# Antibody Fv design against a GrpE protein homolog

An arginine projects from a strand of the target, a GrpE protein homolog from Pentapetalae, placing a positive charge in a stretch rich in glutamate. Nonpolar side chains and exposed backbone complete the site. All structures and binding effects described here are predicted by computation, and none has been measured.

Target sequence: MRSLQVVAVATVGKPFDPSLHEAIAREESQEYKEGIVIQEFQRGFLLGNRLIRPAMVKVSTGPGRKKASLSNEQPATAARVDDR

Starting Fv: VH: QVQLQESGPGLVKPSETLSLTCTVSGGSYDPVDQYWGWIRQPPGKGLEWIGSIHSTGRARYNPSLKSRVTISVDTSKNQFSLKMNSMTAADTAVYYCARPGILDVKPGSTNSGKYFAYWGQGTLVTVSS VL: QSALTQPPSVSGAPGQRVAISCTGSSASIGALNSVHWYQQLPRTAPKLLIYGNSNRPSGVPDRFSGSQSGTSASLVITGLQPEDEADYFCQSFIISERRTVFGTGTKVTVL

The predicted pose of the binder on its target:
């Protein structure tokens, strides 16, 4: 059993991947660029390299990365793209 | 504009297999939302979800029909198909194919997009001797 | 398989307000399980009316509105018009079961 491990599919902050995720919602996000997973509704799992089930997720439509510049520094419309 | 068209026989004999095809044409489609459904409606009755298929080939079925339903997709032809075995008179219905659309989602919404924005016109399938 | 429960019929005079309930369970309607609504005119395919509890697609009049609270959802039609006479179905997607469920349907009659 230790040679085969069930692991959770990585979700929030990762690029959407249809081989691992199913999108059930899309939404604008100031934190995440277009195509990034922003919320997990149900966990997905892998067994070794095989997908047991995809994660059910919400995906960003962008524009992303305005959150850090909005708090105490800059207007929301600044086109800063330095994302971490 | 998105169009869906069901095709297949309108008459099926009892115990035989129904085979329907849905052809999707037109419109812009967001790859993230590639999900198609089959829904049926017996005359004068409500809507029953038969099953759905994701563009990756993963299908899901209504548990009450699962043992006799197969849905498949051919993305090269923009087609998806329904096969339903062991048809009976109770399976007489209008059969619809449907898919989600690219619709605006309000900011802050946590709610899913598993809905059907585009529907075919429907095809009546009668199960009769 | 359980359907979402709707009243079989509601009626109103032109200009009045009608509301259609859609009742589920904690598994079918809740904080993460949104409700969608379809209008079906006689002898036609269903048409999407409301998605994600309260969003109207382009071309749907603002006299149609939707809401969700607890394990129930509601479709409200204000300023009822003769062309609103149709069948109305709610629908949800049960995330935990990964399946779609429709409501039992409501016939709206305009008096």
């Amino acid at each position: 059993m230790r040679s085969l491990q069930v692991v959770a599919v990585a979700t929030v902050g990762k690029p959407f991947d249809p081989s691992l995720h199913e999108a059930i919602a899309r939404e604008e996000s100031q934190e995440y660029k277009e195509g990034i997973v922003i919320q997990e509704f149900q966990r997905g799992f892998l067994l070794g390299n095989r997908l047991i089930r995809p994660a059910m997720v919400k995906v960003s439509t962008g524009p992303g990365r305005k959150k850090a510049s909005l708090s105490n520094e800059q207007p929301a419309t600044a086109a800063r793209v330095d994302d971490r | 504009q998105v169009q869906l068209q069901e095709s297949g026989p309108g008459l099926v004999k009892p115990s035989e297999t129904l085979s329907l095809t849905c052809t999707v044409s037109g419109g812009s489609y967001d790859p993230v939302d590639q999900y198609w459904g089959w829904i049926r409606q017996p005359p004068g009755k409500g809507l029953e979800w038969i099953g759905s298929i994701h563009s990756t080939g993963r299908a899901r079925y209504n548990p009450s029909l699962k043992s006799r339903v197969t849905i498949s997709v051919d993305t090269s032809k923009n087609q998806f198909s329904l096969k339903m075995n062991s048809m009976t008179a109770a399976d007489t219905a209008v059969y619809y194919c449907a898919r989600p659309g690219i619709l605006d989602v309000k900011p802050g919404s946590t709610n899913s997009g598993k809905y059907f924005a585009y529907w075919g016109q429907g095809t009546l399938v009668t199960v009769s001797s | 398989q359980s359907a979402l429960t709707q009243p079989p019929s509601v009626s109103g005079a032109p200009g009045q307000r009608v509301a259609i309930s859609c009742t589920g369970s904690s598994a079918s309607i809740g904080a993460l399980n949104s409700v969608h609504w379809y209008q079906q005119l006689p002898r036609t395919a269903p048409k999407l009316l409301i998605y994600g509890n309260s969003n109207r697609p382009s071309g749907v009049p603002d006299r149609f509105s939707g809401s969700q609270s607890g394990t129930s959802a509601s479709l409200v039609i204000t300023g009822l018009q003769p062309e609103d006479e149709a069948d109305y179905f709610c629908q949800s997607f049960i995330i935990s079961e990964r399946r779609t469920v429709f409501g039992t349907g409501t016939k709206v009659t305009v008096l």

Numbering runs sequentially along each chain. Binder residues carry VH or VL, and unprefixed residues belong to the target.

In the starting design, that arginine, R26, forms a salt bridge with VH D30, while E22 pairs with VH R60. CDR-H3 hydrogen-bonds through its backbone to I24, E27 and K58, and VL covers I24, F41 and M56. Each mutant is made from and compared with the current lead, initially this design.

## CDR-L3 and the strand beside CDR-H3

The first mutant combines VH K to W at position 106 with VL I to K at position 95, and is predicted to bind far worse. No reliable pose emerges. VL I95 had rested on I24 and F41, where a charge is plausibly unwelcome, but the tryptophan may also contribute.

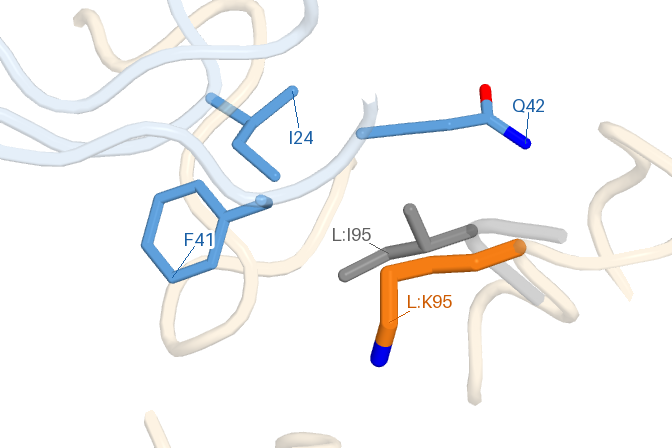
VL I to K at position 95, overlaid on the earlier pose, with the old side chain gray, the new one orange, and target I24, F41 and Q42 blue. In every panel, a dashed line is a polar contact in that particular model; the description keeps to bonds found in a majority of the models.

With VH D to A at position 30, D to E at 33 and G to F at 108, plus VL R to L at 98, predicted binding is weaker. VH loses the position 30 salt bridge to R26 and the position 108 hydrogen bond to E27. VL L98 still touches M56 but cannot reproduce arginine's hydrogen bonds to Q42 and the P54 backbone. Any of these polar losses could matter.

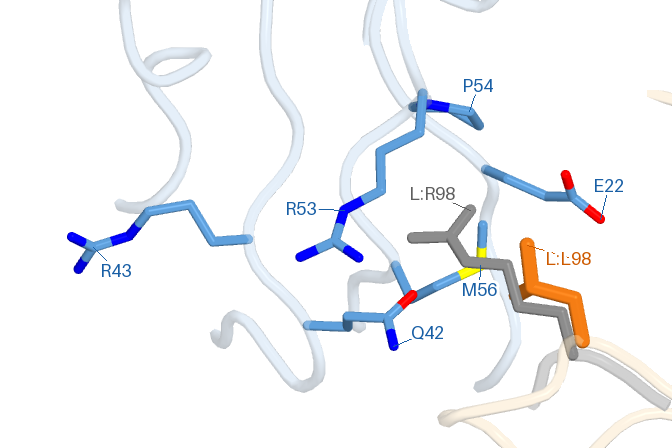
VL R to L at position 98, with Q42, R53, P54 and M56.

Changing VH D to S at position 30, I to A at 102, G to A at 108 and S to T at 109 gives a poorer predicted binder. The position 30 salt bridge disappears, along with the loop's bonds to E27 and K58. Even small additions may disturb this turn of CDR-H3, though their effect is not isolated.

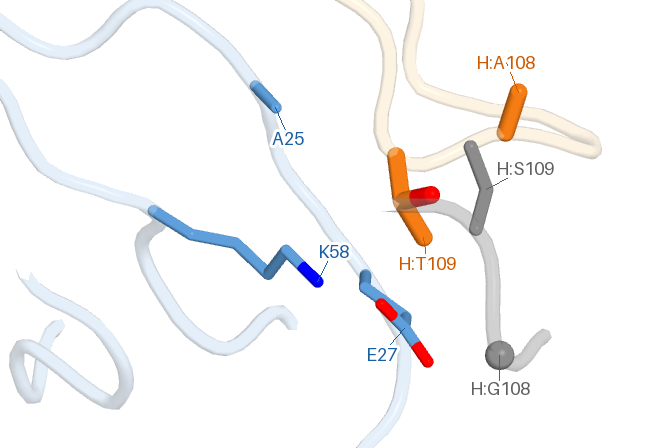
VH S to T at position 109 and G to A at 108, with A25, E27 and K58.

## CDR-H2 and E22

VH R to Q at position 58 with R to Y at 60 reduces predicted binding. VH Q58 bonds to the backbone of I52 instead of P18, and VH Y60 replaces the E22 salt bridge with a hydrogen bond. The pose moves, separating VH D30 from R26.

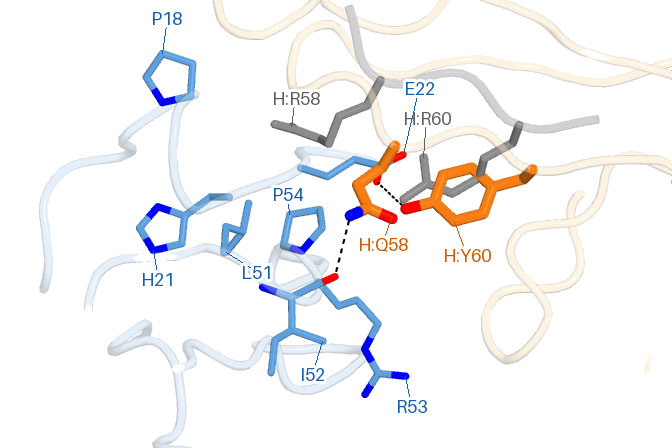
VH R to Q at position 58 and R to Y at 60, with P18, E22, I52 and P54.

VH R to Y at position 60, V to S at 105 and P to K at 107, with VL L to N at 32, leave predicted binding essentially unchanged. The tyrosine lies against E22 and hydrogen-bonds to it, while VL N32 retains F41. The pose shifts and the VH D30 salt bridge breaks again, perhaps offset by new packing on F16, P18 and I24. Neither starting salt bridge appears indispensable.

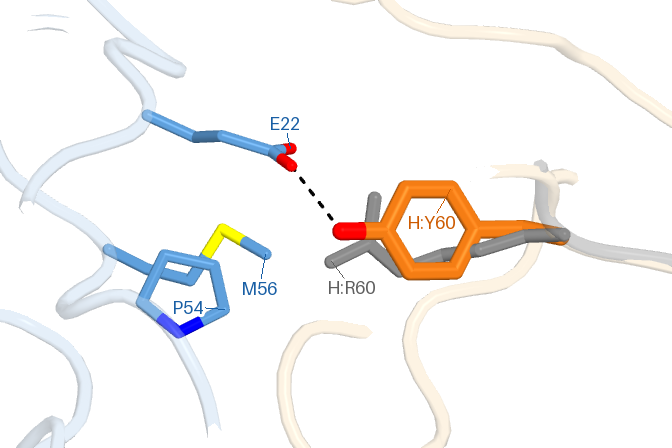
VH R to Y at position 60, with E22, P54 and M56, the old binder overlaid on the new pose.

## The patch around I24 and F41

The mutant with VH G to L at position 101 and VL I to L at 95 is predicted to bind better, and becomes the current lead. VL L95 trades I24 and F41 for Q42 and M56, adding a hydrogen bond from its backbone to Q42. Elsewhere, VH Y35 meets E22 and VH H54 meets P18. VH L101 has no persistent target contact, so any contribution is probably through loop shape.

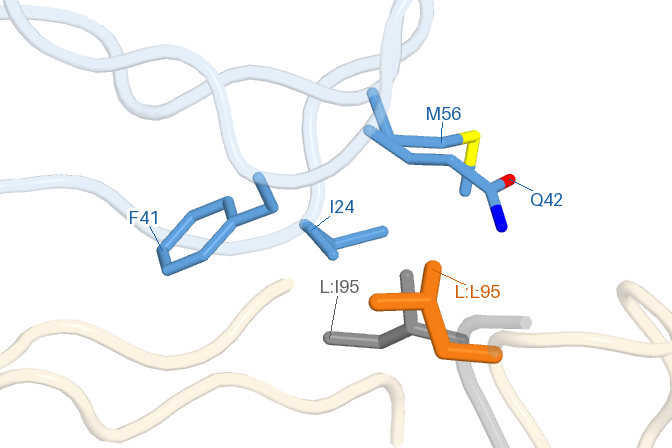
VL I to L at position 95, with I24, F41, Q42 and M56.

Next come VH Y to F at position 35 and S to A at 112, with VL L to E at 32 and L to I at 95. Predicted binding is stronger, and this becomes the current lead, retaining VH L101. The restored VL I95 returns to I24 and F41, VL F93 gains I24, and VL S96 takes over the backbone bond to Q42. The other mutated residues keep their partners: E22 for VH F35, I24 and F41 for VH A112, and F41 for VL E32. Alanine may suit this greasy patch better than serine, but no single mutation can be credited.

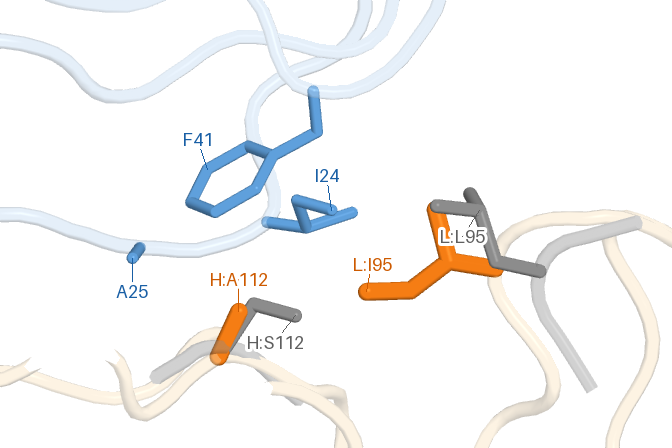
VL L to I at position 95 and VH S to A at 112, with I24, A25 and F41, the old binder overlaid on the new pose.

VH N to S at position 111 with Y to Q at 115 makes predicted binding much weaker. Position 111 only grazes the target and 115 has no stable contact, before or after, so their own contacts explain little. The pose moves, and VH L103 and VH D104 lose their bonds to R26, suggesting that the replaced residues help support CDR-H3.

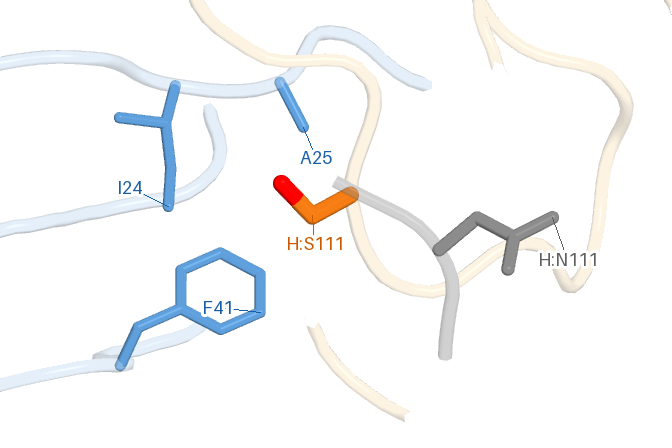
VH N to S at position 111, with I24, A25 and F41.

## Polar contacts at P18, Q42 and P54

Combining VH F to P at position 35, D to E at 104 and P to T at 107 with VL R to Q at 98 yields a poorer predicted binder. VH P35 scarcely reaches E22. VH E104 leaves R26 for T61 and the E28 backbone, bringing like charges together. VL Q98 keeps M56 but loses the hydrogen bonds to Q42 and P54, so several causes are plausible.

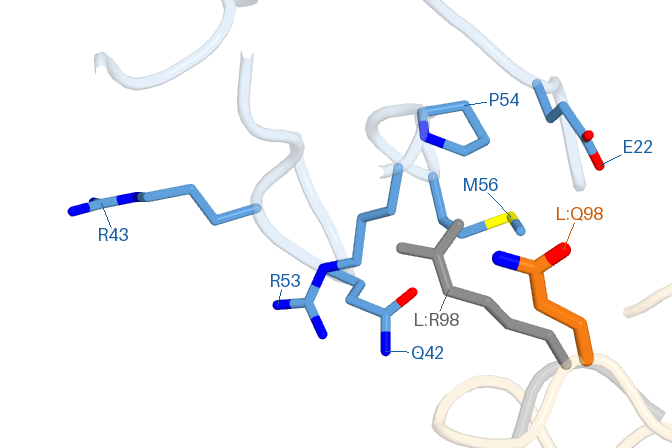
VL R to Q at position 98, with Q42, R53, P54 and M56.

With VH R to Q at position 58 and S to L at 109, the Fv is predicted to bind far worse. VH Q58 gives up the P18 backbone bond and the packing against P54, and VH L109 loses the bond to K58. Loosening two loops at once may explain the size of the drop.

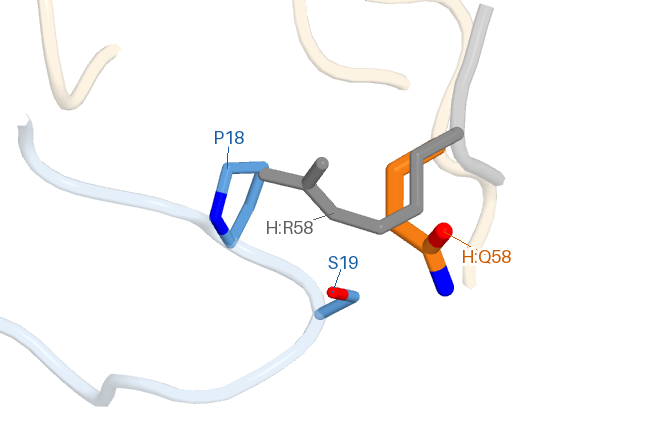
VH R to Q at position 58, with P18 and S19, the old binder overlaid on the new pose.

VH R to K at position 58 with VL S to A at 96 leaves predicted binding about the same, and the current lead stays. VL A96 keeps the Q42 bond, which uses its backbone. VH K58 loses arginine's contacts much as glutamine did, suggesting that the preceding drop owes more to the lost charge or to VH position 109.

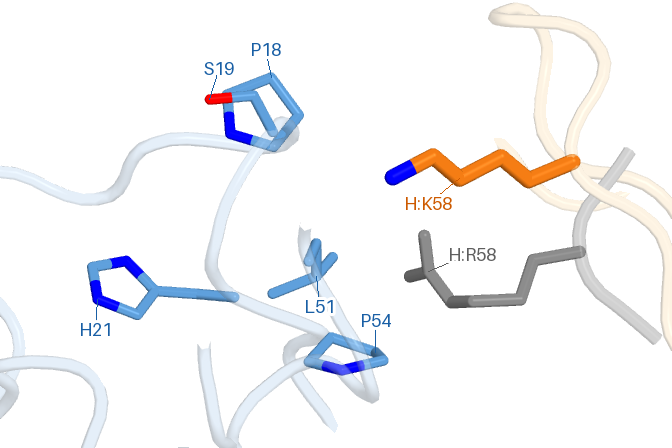
VH R to K at position 58, with P18, S19, L51 and P54.

For VH S to H at position 109 with VL P to F at 57, S to W at 96 and R to K at 98, predicted binding is reduced. VH H109 and VL W96 preserve their backbone bonds, and VL F57 makes no lasting contact. VL K98 reaches Q42 but loses the P54 backbone bond and R53 packing, perhaps because lysine lacks arginine's broad, multi-donor tip.

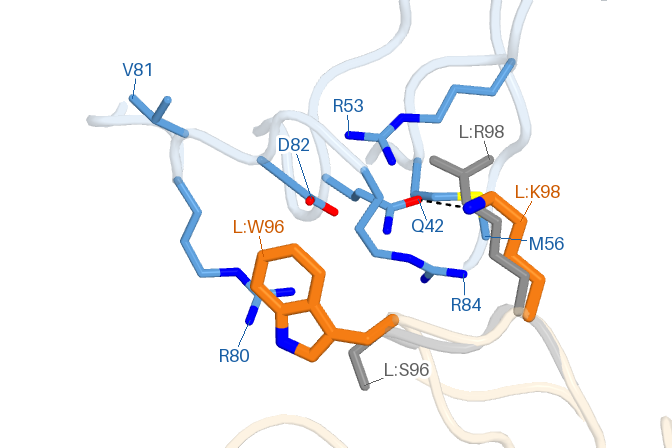
VL R to K at position 98 and S to W at 96, with Q42, R53 and M56.

## The CDR-H3 turn and neighbouring CDR-L3

VH F to Y at position 35, G to R at 108 and S to I at 109, with VL S to G at 96, produce a far poorer predicted binder. VH Y35 adds a hydrogen bond to E22 and VL G96 retains Q42, but the turn's bonds to E27 and K58 vanish as the pose changes. The bulkier residues may distort the turn.

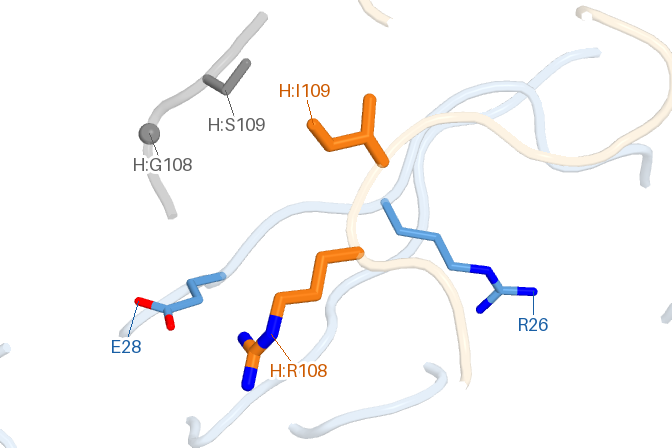
VH S to I at position 109 and G to R at 108, with R26 and E28, the old binder overlaid on the new pose.

After VH S to P at position 109 and VL I to V at 95, predicted binding is much weaker. Proline, which constrains the backbone and lacks an amide hydrogen, loses the K58 bond. The shorter VL V95 touches I24 but misses F41, and VL F93 slips off I24. Either mutation could be responsible.

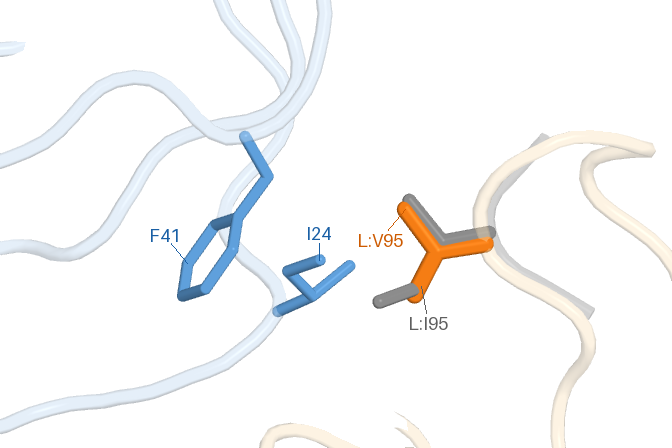
VL I to V at position 95, with I24 and F41.

The mutant carrying VH F to N at position 35, V to P at 105, P to G at 107 and A to I at 112 is predicted to bind far worse. VH I112 still covers I24 and F41, but VH N35 loses E22. In the altered pose, VH positions 103 and 105 no longer pair with the R26 backbone, and VH G108 releases E27. Proline plausibly interrupts this strand-like pairing.

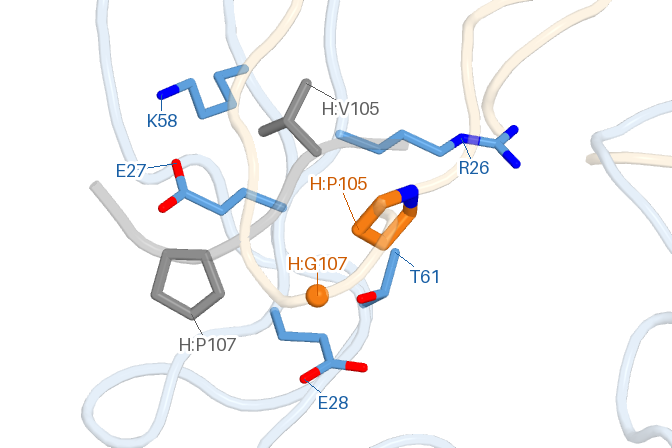
VH V to P at position 105 and P to G at 107, with R26, E27, E28 and T61.

VH P to I at position 100 with T to N at 110 leaves predicted binding roughly unchanged, and neither is kept. Position 100 has no stable target contact either way, and VH N110 only brushes Q39 and F41. The pose shifts and VH D33 gains a salt bridge to R26, without evident net benefit.

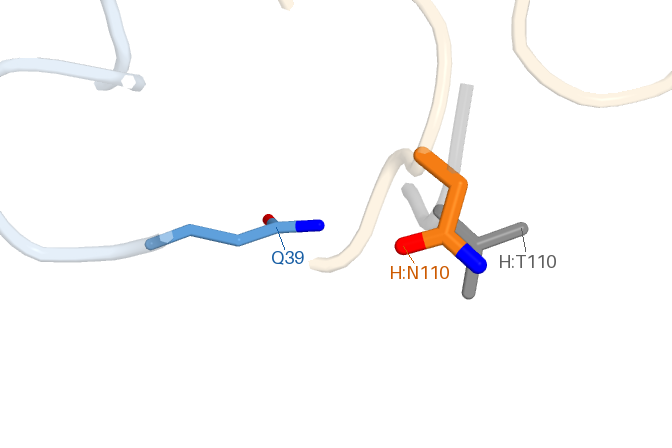
VH T to N at position 110, with Q39.

VH K to Q at position 114 with VL R to K at 98 weakens predicted binding. Neutral VH Q114 loses a salt bridge to E22, and VL K98 again misses the P54 backbone. A new bridge from VH R58 to E22 apparently does not compensate.

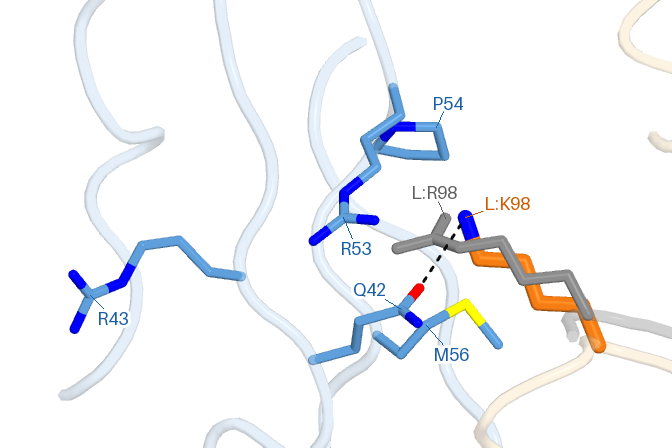
VL R to K at position 98, with Q42, R53, P54 and M56.

## The whole interface

The best design overall carries VH Y to F at position 35, G to L at 101 and S to A at 112, plus VL L to E at 32. It is predicted to bind far better than the start, with a confidently modelled interface.

Final Fv: VH: QVQLQESGPGLVKPSETLSLTCTVSGGSYDPVDQFWGWIRQPPGKGLEWIGSIHSTGRARYNPSLKSRVTISVDTSKNQFSLKMNSMTAADTAVYYCARPLILDVKPGSTNAGKYFAYWGQGTLVTVSS VL: QSALTQPPSVSGAPGQRVAISCTGSSASIGAENSVHWYQQLPRTAPKLLIYGNSNRPSGVPDRFSGSQSGTSASLVITGLQPEDEADYFCQSFIISERRTVFGTGTKVTVL

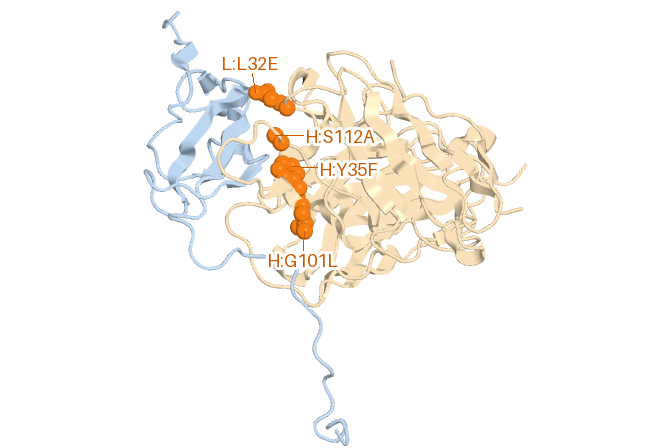
The final complex, with the target pale blue, the binder pale orange, and side chains that differ from the start as orange spheres.

The predictions favor a CDR-H3 that follows the target strand, with backbone bonds from VH L103 and VH V105 to R26, and from VH G113 to I24. They favor nonpolar cover for I24, F41 and M56, shared among VH A112, VL F93 and VL I95. Around this core, acidic VH D30 and VH D104 face R26, while basic VH R60 and VH K114 join aromatic VH F35 at E22, though some individual salt bridges appear expendable. VH position 58 accepts arginine or lysine.

Although mutations were never tried singly, every mutant replacing VH G108, VH S109 or VL R98 is a poorer predicted binder, which favors a small-residue turn and an arginine reaching both Q42 and P54. The predictions also argue against proline at VH 105 or 109, a charged or shorter side chain at VL 95, and treating VH N111 and VH Y115 as free to change because they hardly contact the target.